# Editing a minibinder against an Acinetobacter LprI-like protein

Our target was the lysozyme inhibitor LprI-like N-terminal domain-containing protein from Acinetobacter.

Target sequence: MVKNIRYLMAGILLVGSTLSYANMDKCIKLNSQTELNKCATQSLSIVEGQIGRVYQKYLKELNDREQNQLRESQRLWVQFKEKDCAFEASPVKGGSMHSYVLSACLIDRTEKRITELENMMNCSNGTEPSCL

Starting binder sequence: SEMEEELKRFLEEVEEIFERADEILKTLKDPDLARRIRFFKRLVRKQIARLYEAYEESKTSEDGRELYEGYMRLIRFAMGDLIELLEAA

Predicted complex (target, then binder):
Amino acid sequence: MVKNIRYLMAGILLVGSTLSYANMDKCIKLNSQTELNKCATQSLSIVEGQIGRVYQKYLKELNDREQNQLRESQRLWVQFKEKDCAFEASPVKGGSMHSYVLSACLIDRTEKRITELENMMNCSNGTEPSCL
Amino acid sequence: SEMEEELKRFLEEVEEIFERADEILKTLKDPDLARRIRFFKRLVRKQIARLYEAYEESKTSEDGRELYEGYMRLIRFAMGDLIELLEAA
């Protein structure tokens, strides 16, 4: 009966304290599934605005050739995140958790992409020794 | 502590449902239903990690306590969907 408590605990050890789903935290405090799902989709809209601003800022730092490369990379990334999150959420499609799971996936991938773009911009400033 | 005992009882409830799911999976022939059941187990495990983070934060802040209670509700929502799948199996 209690053998799997250790398996539940093990899932925490690797990354629990360093990963934040801060954009979803306010949604978690809501009491109903409907309010939670609505909040999650609104939070997604906010994060999509954030990446749009970071992306435009980075474009301004690039020459024409590099801008074309970034536009193509970002276009493909948008297609990837949408298809990948739809696939990841497909087990709950048609259920009460679908909107939340889909939005959470998209928020998470978009936050990670924002970090990637910001790191690339910092490398363009020539201050990071670990840059490619 | 009282909150620690609450968390232990909650996790035992989750484990009981997971054991029911594992028994059903042993003989389940529907690959789509099996995929859905396994997905809900992973979803719940991911949220349990957040629950533990919120539990630790709850010791020193009201915000942490609100997150702790919120993650328990979210896990219960997911467990409700899982239970419906198990009953359909």

Every structure and outcome here was computed by a predictive model, and none was confirmed by experiment.

## Binder helix 1 and the far end of helix 3

Let's begin with Glu15Lys, in binder helix 1, where the glutamate only grazed target Met1, Asn4 and Ile5. This mutant's predicted binding paralleled that of the template, meaning the best design so far, so the starting sequence stayed. The lysine found no lasting partner, the binder shifted, and its Tyr52 left target Met9. The charge here apparently mattered little.

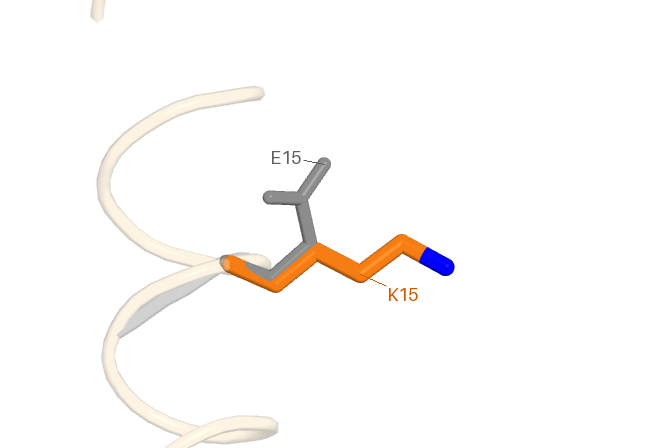
Glu15Lys is shown with the old binder laid onto the new pose, the old side chain gray and the new one orange; target residues, blue in the close-ups, are too distant to appear here. The close-ups each come from a single predicted structure, whose polar contacts are dashed; the text goes by what most predictions agree on, which may be fewer bonds.

Glu15Tyr replaced the same loosely touching glutamate with an aromatic ring. The edit had a neutral influence on modelled binding and was set aside. Again the binder shifted, and the new side chain held no steady contact, suggesting that no pocket was within its reach.

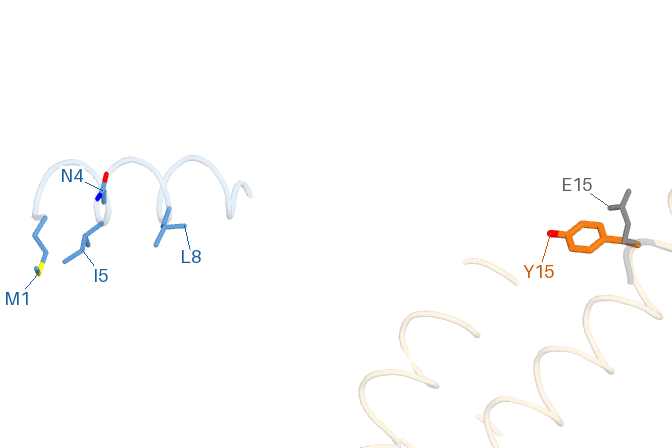
Glu15Tyr is shown with target Met1, Asn4, Ile5 and Leu8.

Over in helix 3, Asp81Glu lengthened an acid that hydrogen-bonded to Ser96 in a target loop. The predicted outcome for engagement of the target was an improvement, and this mutant became the template. Glu81 kept the bond, while binder Leu43 moved from target Val101 to Met97, which binder Phe77 now touched too. The extra methylene may have preserved the bond while letting its neighbours settle against the methionine.

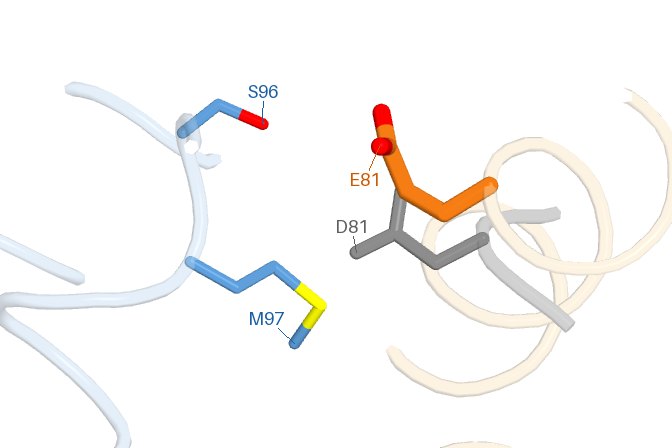
Asp81Glu appears beside target Ser96 and Met97.

## Where helices 2 and 3 met the target's loops

The next mutant paired Arg35Glu with Phe40Ser in helix 2. The arginine had hydrogen-bonded to target Ser90 and leaned on Pro91, and the phenylalanine had covered target Val92. Together the edits made predicted binding far weaker, and both were dropped. The binder could no longer be placed reliably, so there were no new contacts to read. Reversing the charge, removing the ring, or both could have been responsible.

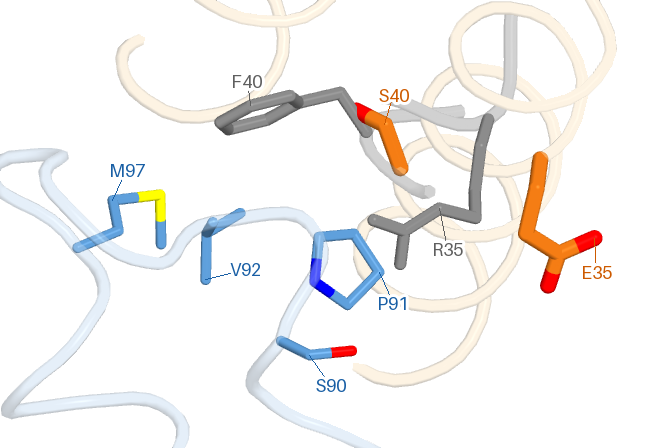
Arg35Glu and Phe40Ser are drawn with target Ser90, Pro91, Val92 and Met97.

In helix 3, Asp63Trp came with Phe77Val. The aspartate had formed a salt bridge with target Lys29, while the phenylalanine had rested on target Gln33, Ser96 and Met97. This mutant's computed binding fell short of the template's, so it was discarded. No trustworthy bound arrangement emerged. Valine may have been too short to cover the ring's patch, but its effect could not be separated from the tryptophan's.

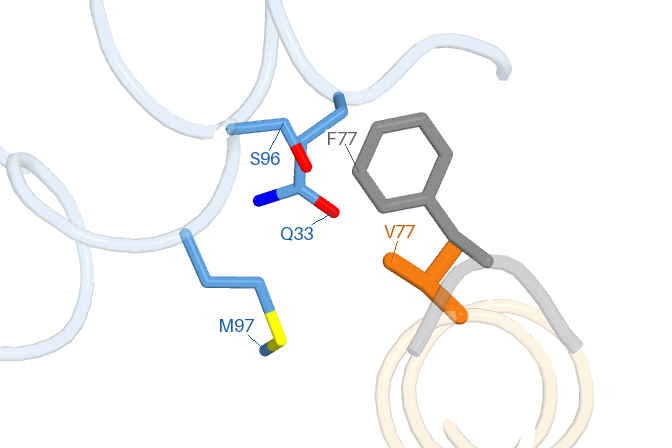
Phe77Val is shown with target Gln33, Ser96 and Met97.

Now consider Phe77Trp alone, which enlarged the ring lying on those same target residues. The edit favored binding in the prediction and joined the template. Trp77 retained the packing and added hydrogen bonds to target Gln33 and Ser96, while binder Glu81 gained contact with target Met97. An indole offers both a broad face and a polar NH, which probably suited this partly polar, partly greasy surface.

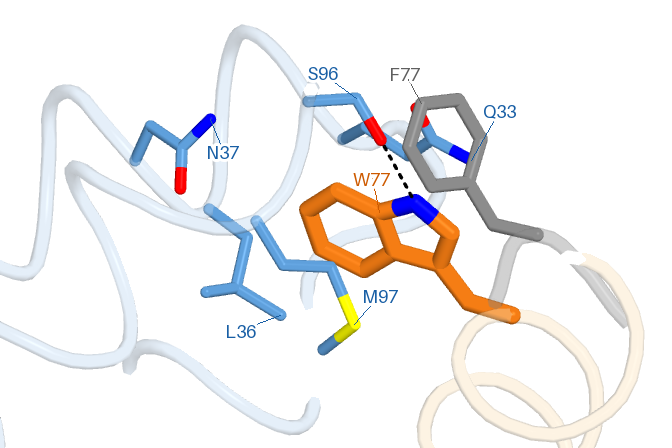
Phe77Trp sits among target Gln33, Leu36, Asn37, Ser96 and Met97.

## Helix 1 and the target's N-terminal segment

Back in helix 1, Leu11Phe replaced a leucine that just brushed target Leu8. The predicted result was essentially no change, and the template stood. The ring made no persistent contact, so its extra hydrophobic surface presumably went unused.

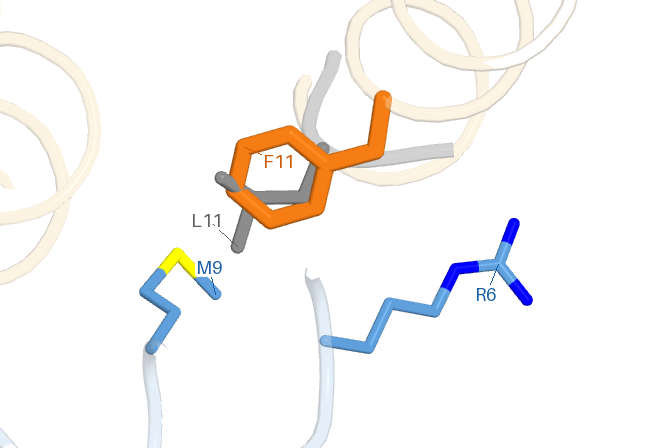
Leu11Phe is drawn with target Arg6 and Met9.

Next door, Glu12Asp shortened an acid that had no regular partner on the target. It made modelled binding no different and was not kept. The aspartate was equally unengaged, which likely explained the result. Elsewhere, binder Trp77 picked up target Leu36 without evident benefit.

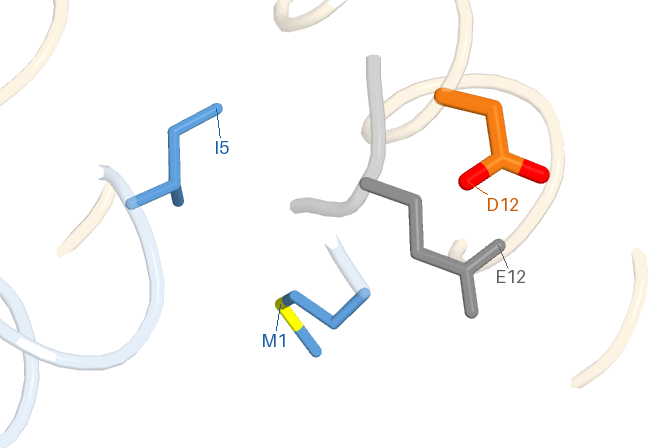
Glu12Asp appears with target Met1 and Ile5.

Glu15Ala trimmed a glutamate that, in this template, lay against target Asn4. The mutant's predicted binding matched the template's, so the glutamate stayed. Alanine touched target Asn4 and Tyr7, and binder Lys8, Leu11 and Phe18 gained contacts nearby. Notice that added contacts brought no clear advantage: as with lysine and tyrosine, the choice at this position seemed to count for little.

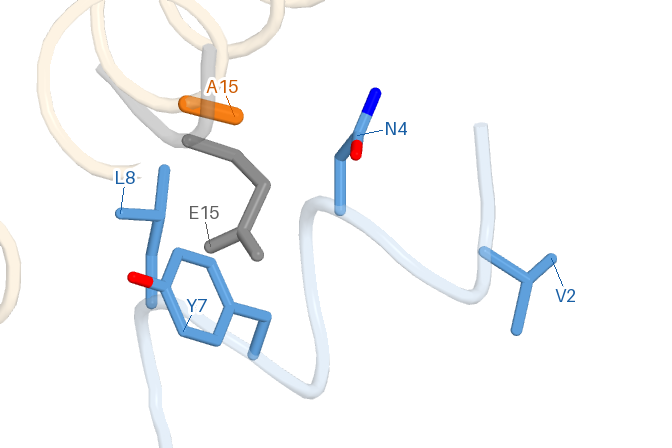
Glu15Ala is shown with target Val2, Asn4, Tyr7 and Leu8.

One turn along, Glu19Phe replaced a glutamate in glancing contact with target Asn4. Its influence on computed binding was neutral, and it was left behind. The phenylalanine never settled on the target, consistent with a position on the fringe of the interface.

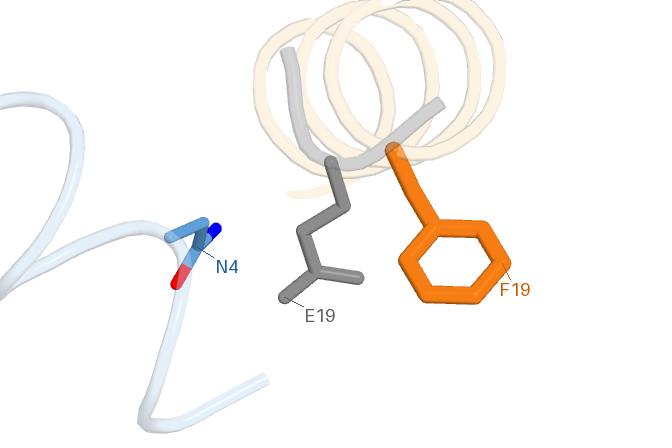
Glu19Phe is drawn beside target Asn4.

## The surface around target Ile28, Lys29 and Met97

In the middle of helix 3, Leu74Phe changed a leucine that packed against target Tyr100. The outcome for predicted engagement was a gain, and the mutant became the template. Phe74 kept that contact and also reached target Ile28, Leu36 and Met97. Binder Trp77 gained target Leu36, although binder Glu66 lost its salt bridge to target Lys29. The ring seemed to fill a hydrophobic hollow that leucine had only partly occupied.

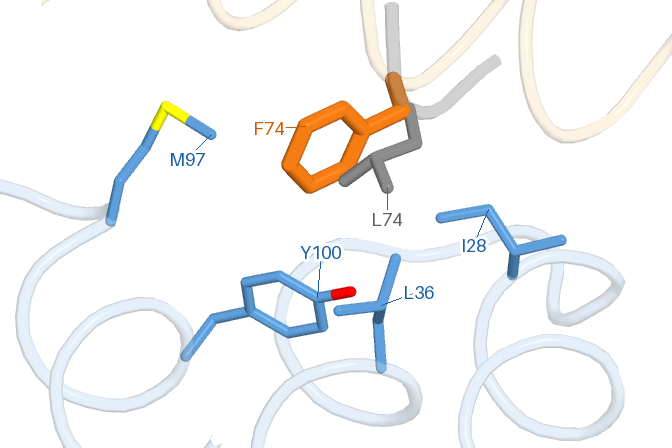
Leu74Phe sits among target Ile28, Leu36, Met97 and Tyr100.

Phe18Leu in helix 1 then arrived with Leu43Phe in helix 2. Phe18 had no stable target contact, whereas Leu43 touched target Met97. The pair made predicted binding stronger, and both edits entered the template. Leu18 remained unengaged and Phe43 stayed on the methionine, while binder Arg36 gained a hydrogen bond to the backbone of target Lys93 and binder Leu67 reached target Ile28. Better methionine packing was a plausible reason, but neither edit was tested alone.

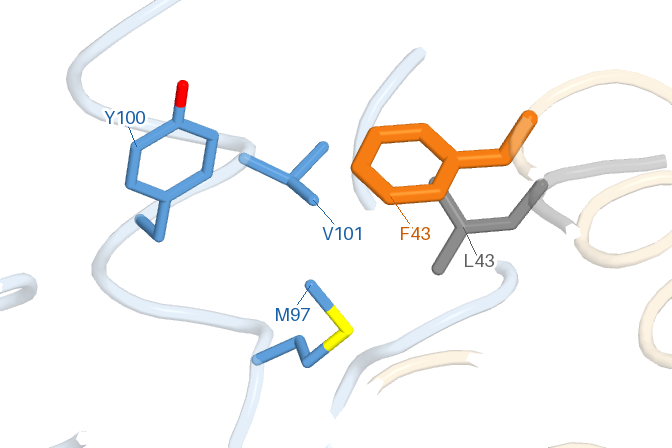
Leu43Phe is shown with target Met97, Tyr100 and Val101.

Asp63Ala removed the helix 3 carboxylate that paired with target Lys29. This mutant's modelled binding was on a par with the template's, and the aspartate was retained. Alanine made no lasting contact, and binder Leu67 slipped off target Ile28. The salt bridge thus looked dispensable, hinting that the earlier Asp63Trp and Phe77Val mutant had suffered instead from the valine or from the tryptophan's bulk.

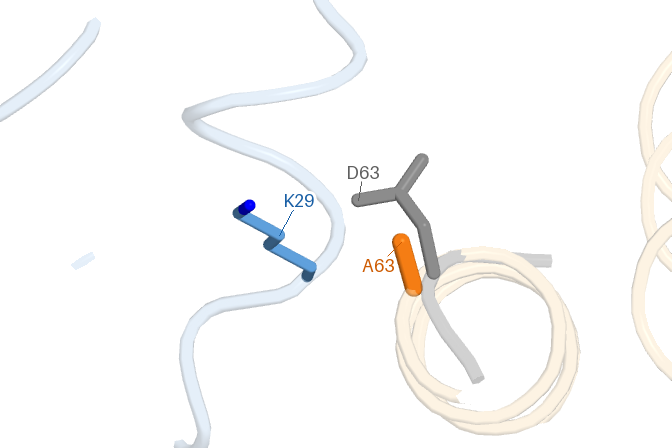
Asp63Ala appears with target Lys29.

Phe74Ile put a branched aliphatic chain in place of the ring spanning target Ile28, Leu36, Met97 and Tyr100. The edit disfavored predicted binding and was rejected. Isoleucine held target Ile28 and Leu36 but missed Met97 and Tyr100. The binder shifted, and its Tyr71 lost a hydrogen bond to target Asp25. Being hydrophobic was apparently not enough without the ring's reach.

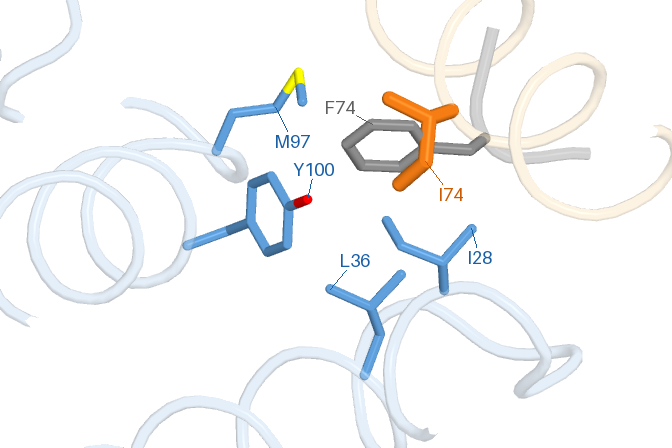
Phe74Ile is drawn with target Ile28, Leu36, Met97 and Tyr100.

Another mutant combined Phe74Leu, in that same hollow, with Ala78Tyr a turn further along, where the alanine touched target Met97. The computed outcome was a large loss, and the template was unchanged. Leu74 touched only target Tyr100, and Tyr78 lay on target Met97. In the shifted binder, Phe43 lost that methionine, and Arg35 and Arg36 gave up contacts with target Pro91 and Lys93, respectively. The bulky tyrosine may have crowded helix 2 away.

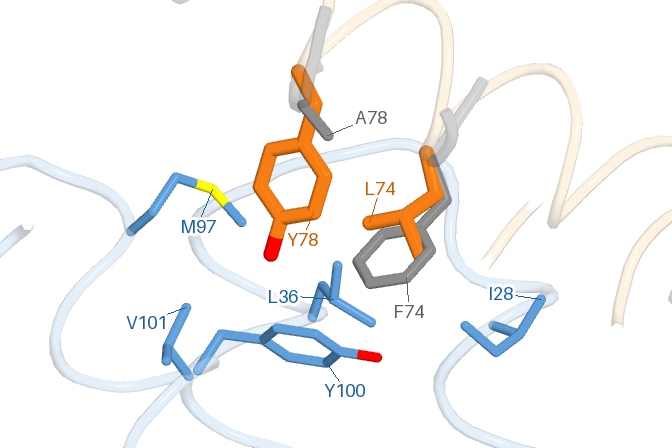
Phe74Leu and Ala78Tyr are shown with target Ile28, Leu36, Met97, Tyr100 and Val101.

What about Phe74Leu alone, removing the ring from the hollow while leaving Ala78? It made predicted binding weaker, so Phe74 stayed. Leucine again reached only target Tyr100, and the binder shifted, losing hydrogen bonds to target Asp25 and Lys93. An underfilled hollow was the likely cause. Because this loss was smaller than the pair's, Ala78Tyr had probably done harm of its own.

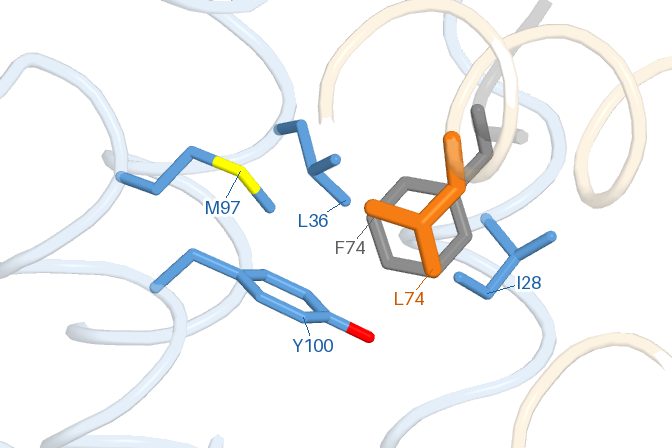
Phe74Leu appears with target Ile28, Leu36, Met97 and Tyr100.

Gly70Tyr added a large side chain to helix 3 where glycine had only skimmed target Ile28. In predicted binding, this mutant underperformed the template by a wide margin and was dropped. Tyr70 packed against target Ile28 and hydrogen-bonded to Tyr100, but the binder moved, losing the contacts of its Arg35, Asp63 and Leu67 with target Pro91, Lys29 and Asp25, respectively. There was probably no room for the ring without repositioning the binder.

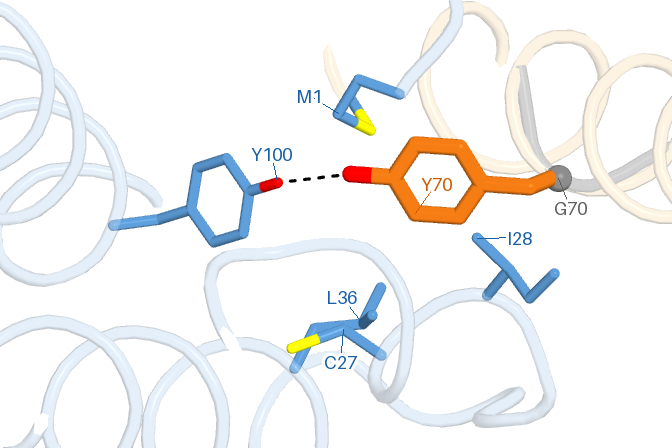
Gly70Tyr is shown with the old binder laid onto the new pose, near target Cys27, Ile28, Leu36 and Tyr100.

## The interface as a whole

The best design carried Phe18Leu, Leu43Phe, Leu74Phe, Phe77Trp and Asp81Glu. Its predicted binding was far better than the starting design's, and its interface was modelled with confidence.

Final binder sequence: SEMEEELKRFLEEVEEILERADEILKTLKDPDLARRIRFFKRFVRKQIARLYEAYEESKTSEDGRELYEGYMRFIRWAMGELIELLEAA

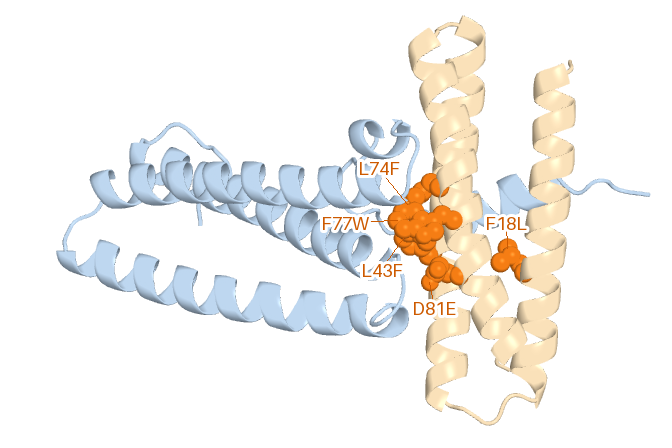
The whole final complex is shown with the target pale blue, the binder pale orange and the side chains that differ from the start as orange spheres.

So what did this target want from a binder? The predictions favored aromatic packing around target Met97. At binder position 74, they preferred phenylalanine to leucine or isoleucine, likely because it spanned target Ile28, Leu36, Met97 and Tyr100. At 77 they favored tryptophan, which combined packing with hydrogen bonds to target Gln33 and Ser96, and at 81 a glutamate reaching that same serine. On binder helix 2, they favored Phe43, tested only alongside Leu18, and keeping Arg35 and Phe40, also tested as a pair, against target Ser90 to Val92.

The predictions argued against tyrosine in place of binder Gly70, and probably Ala78, where small residues seemed to let the helix sit close. They were largely indifferent to the Asp63 salt bridge and to the single edits in helix 1. Overall, they favored larger side chains where the target appeared to offer room, and small ones where added bulk displaced existing contacts.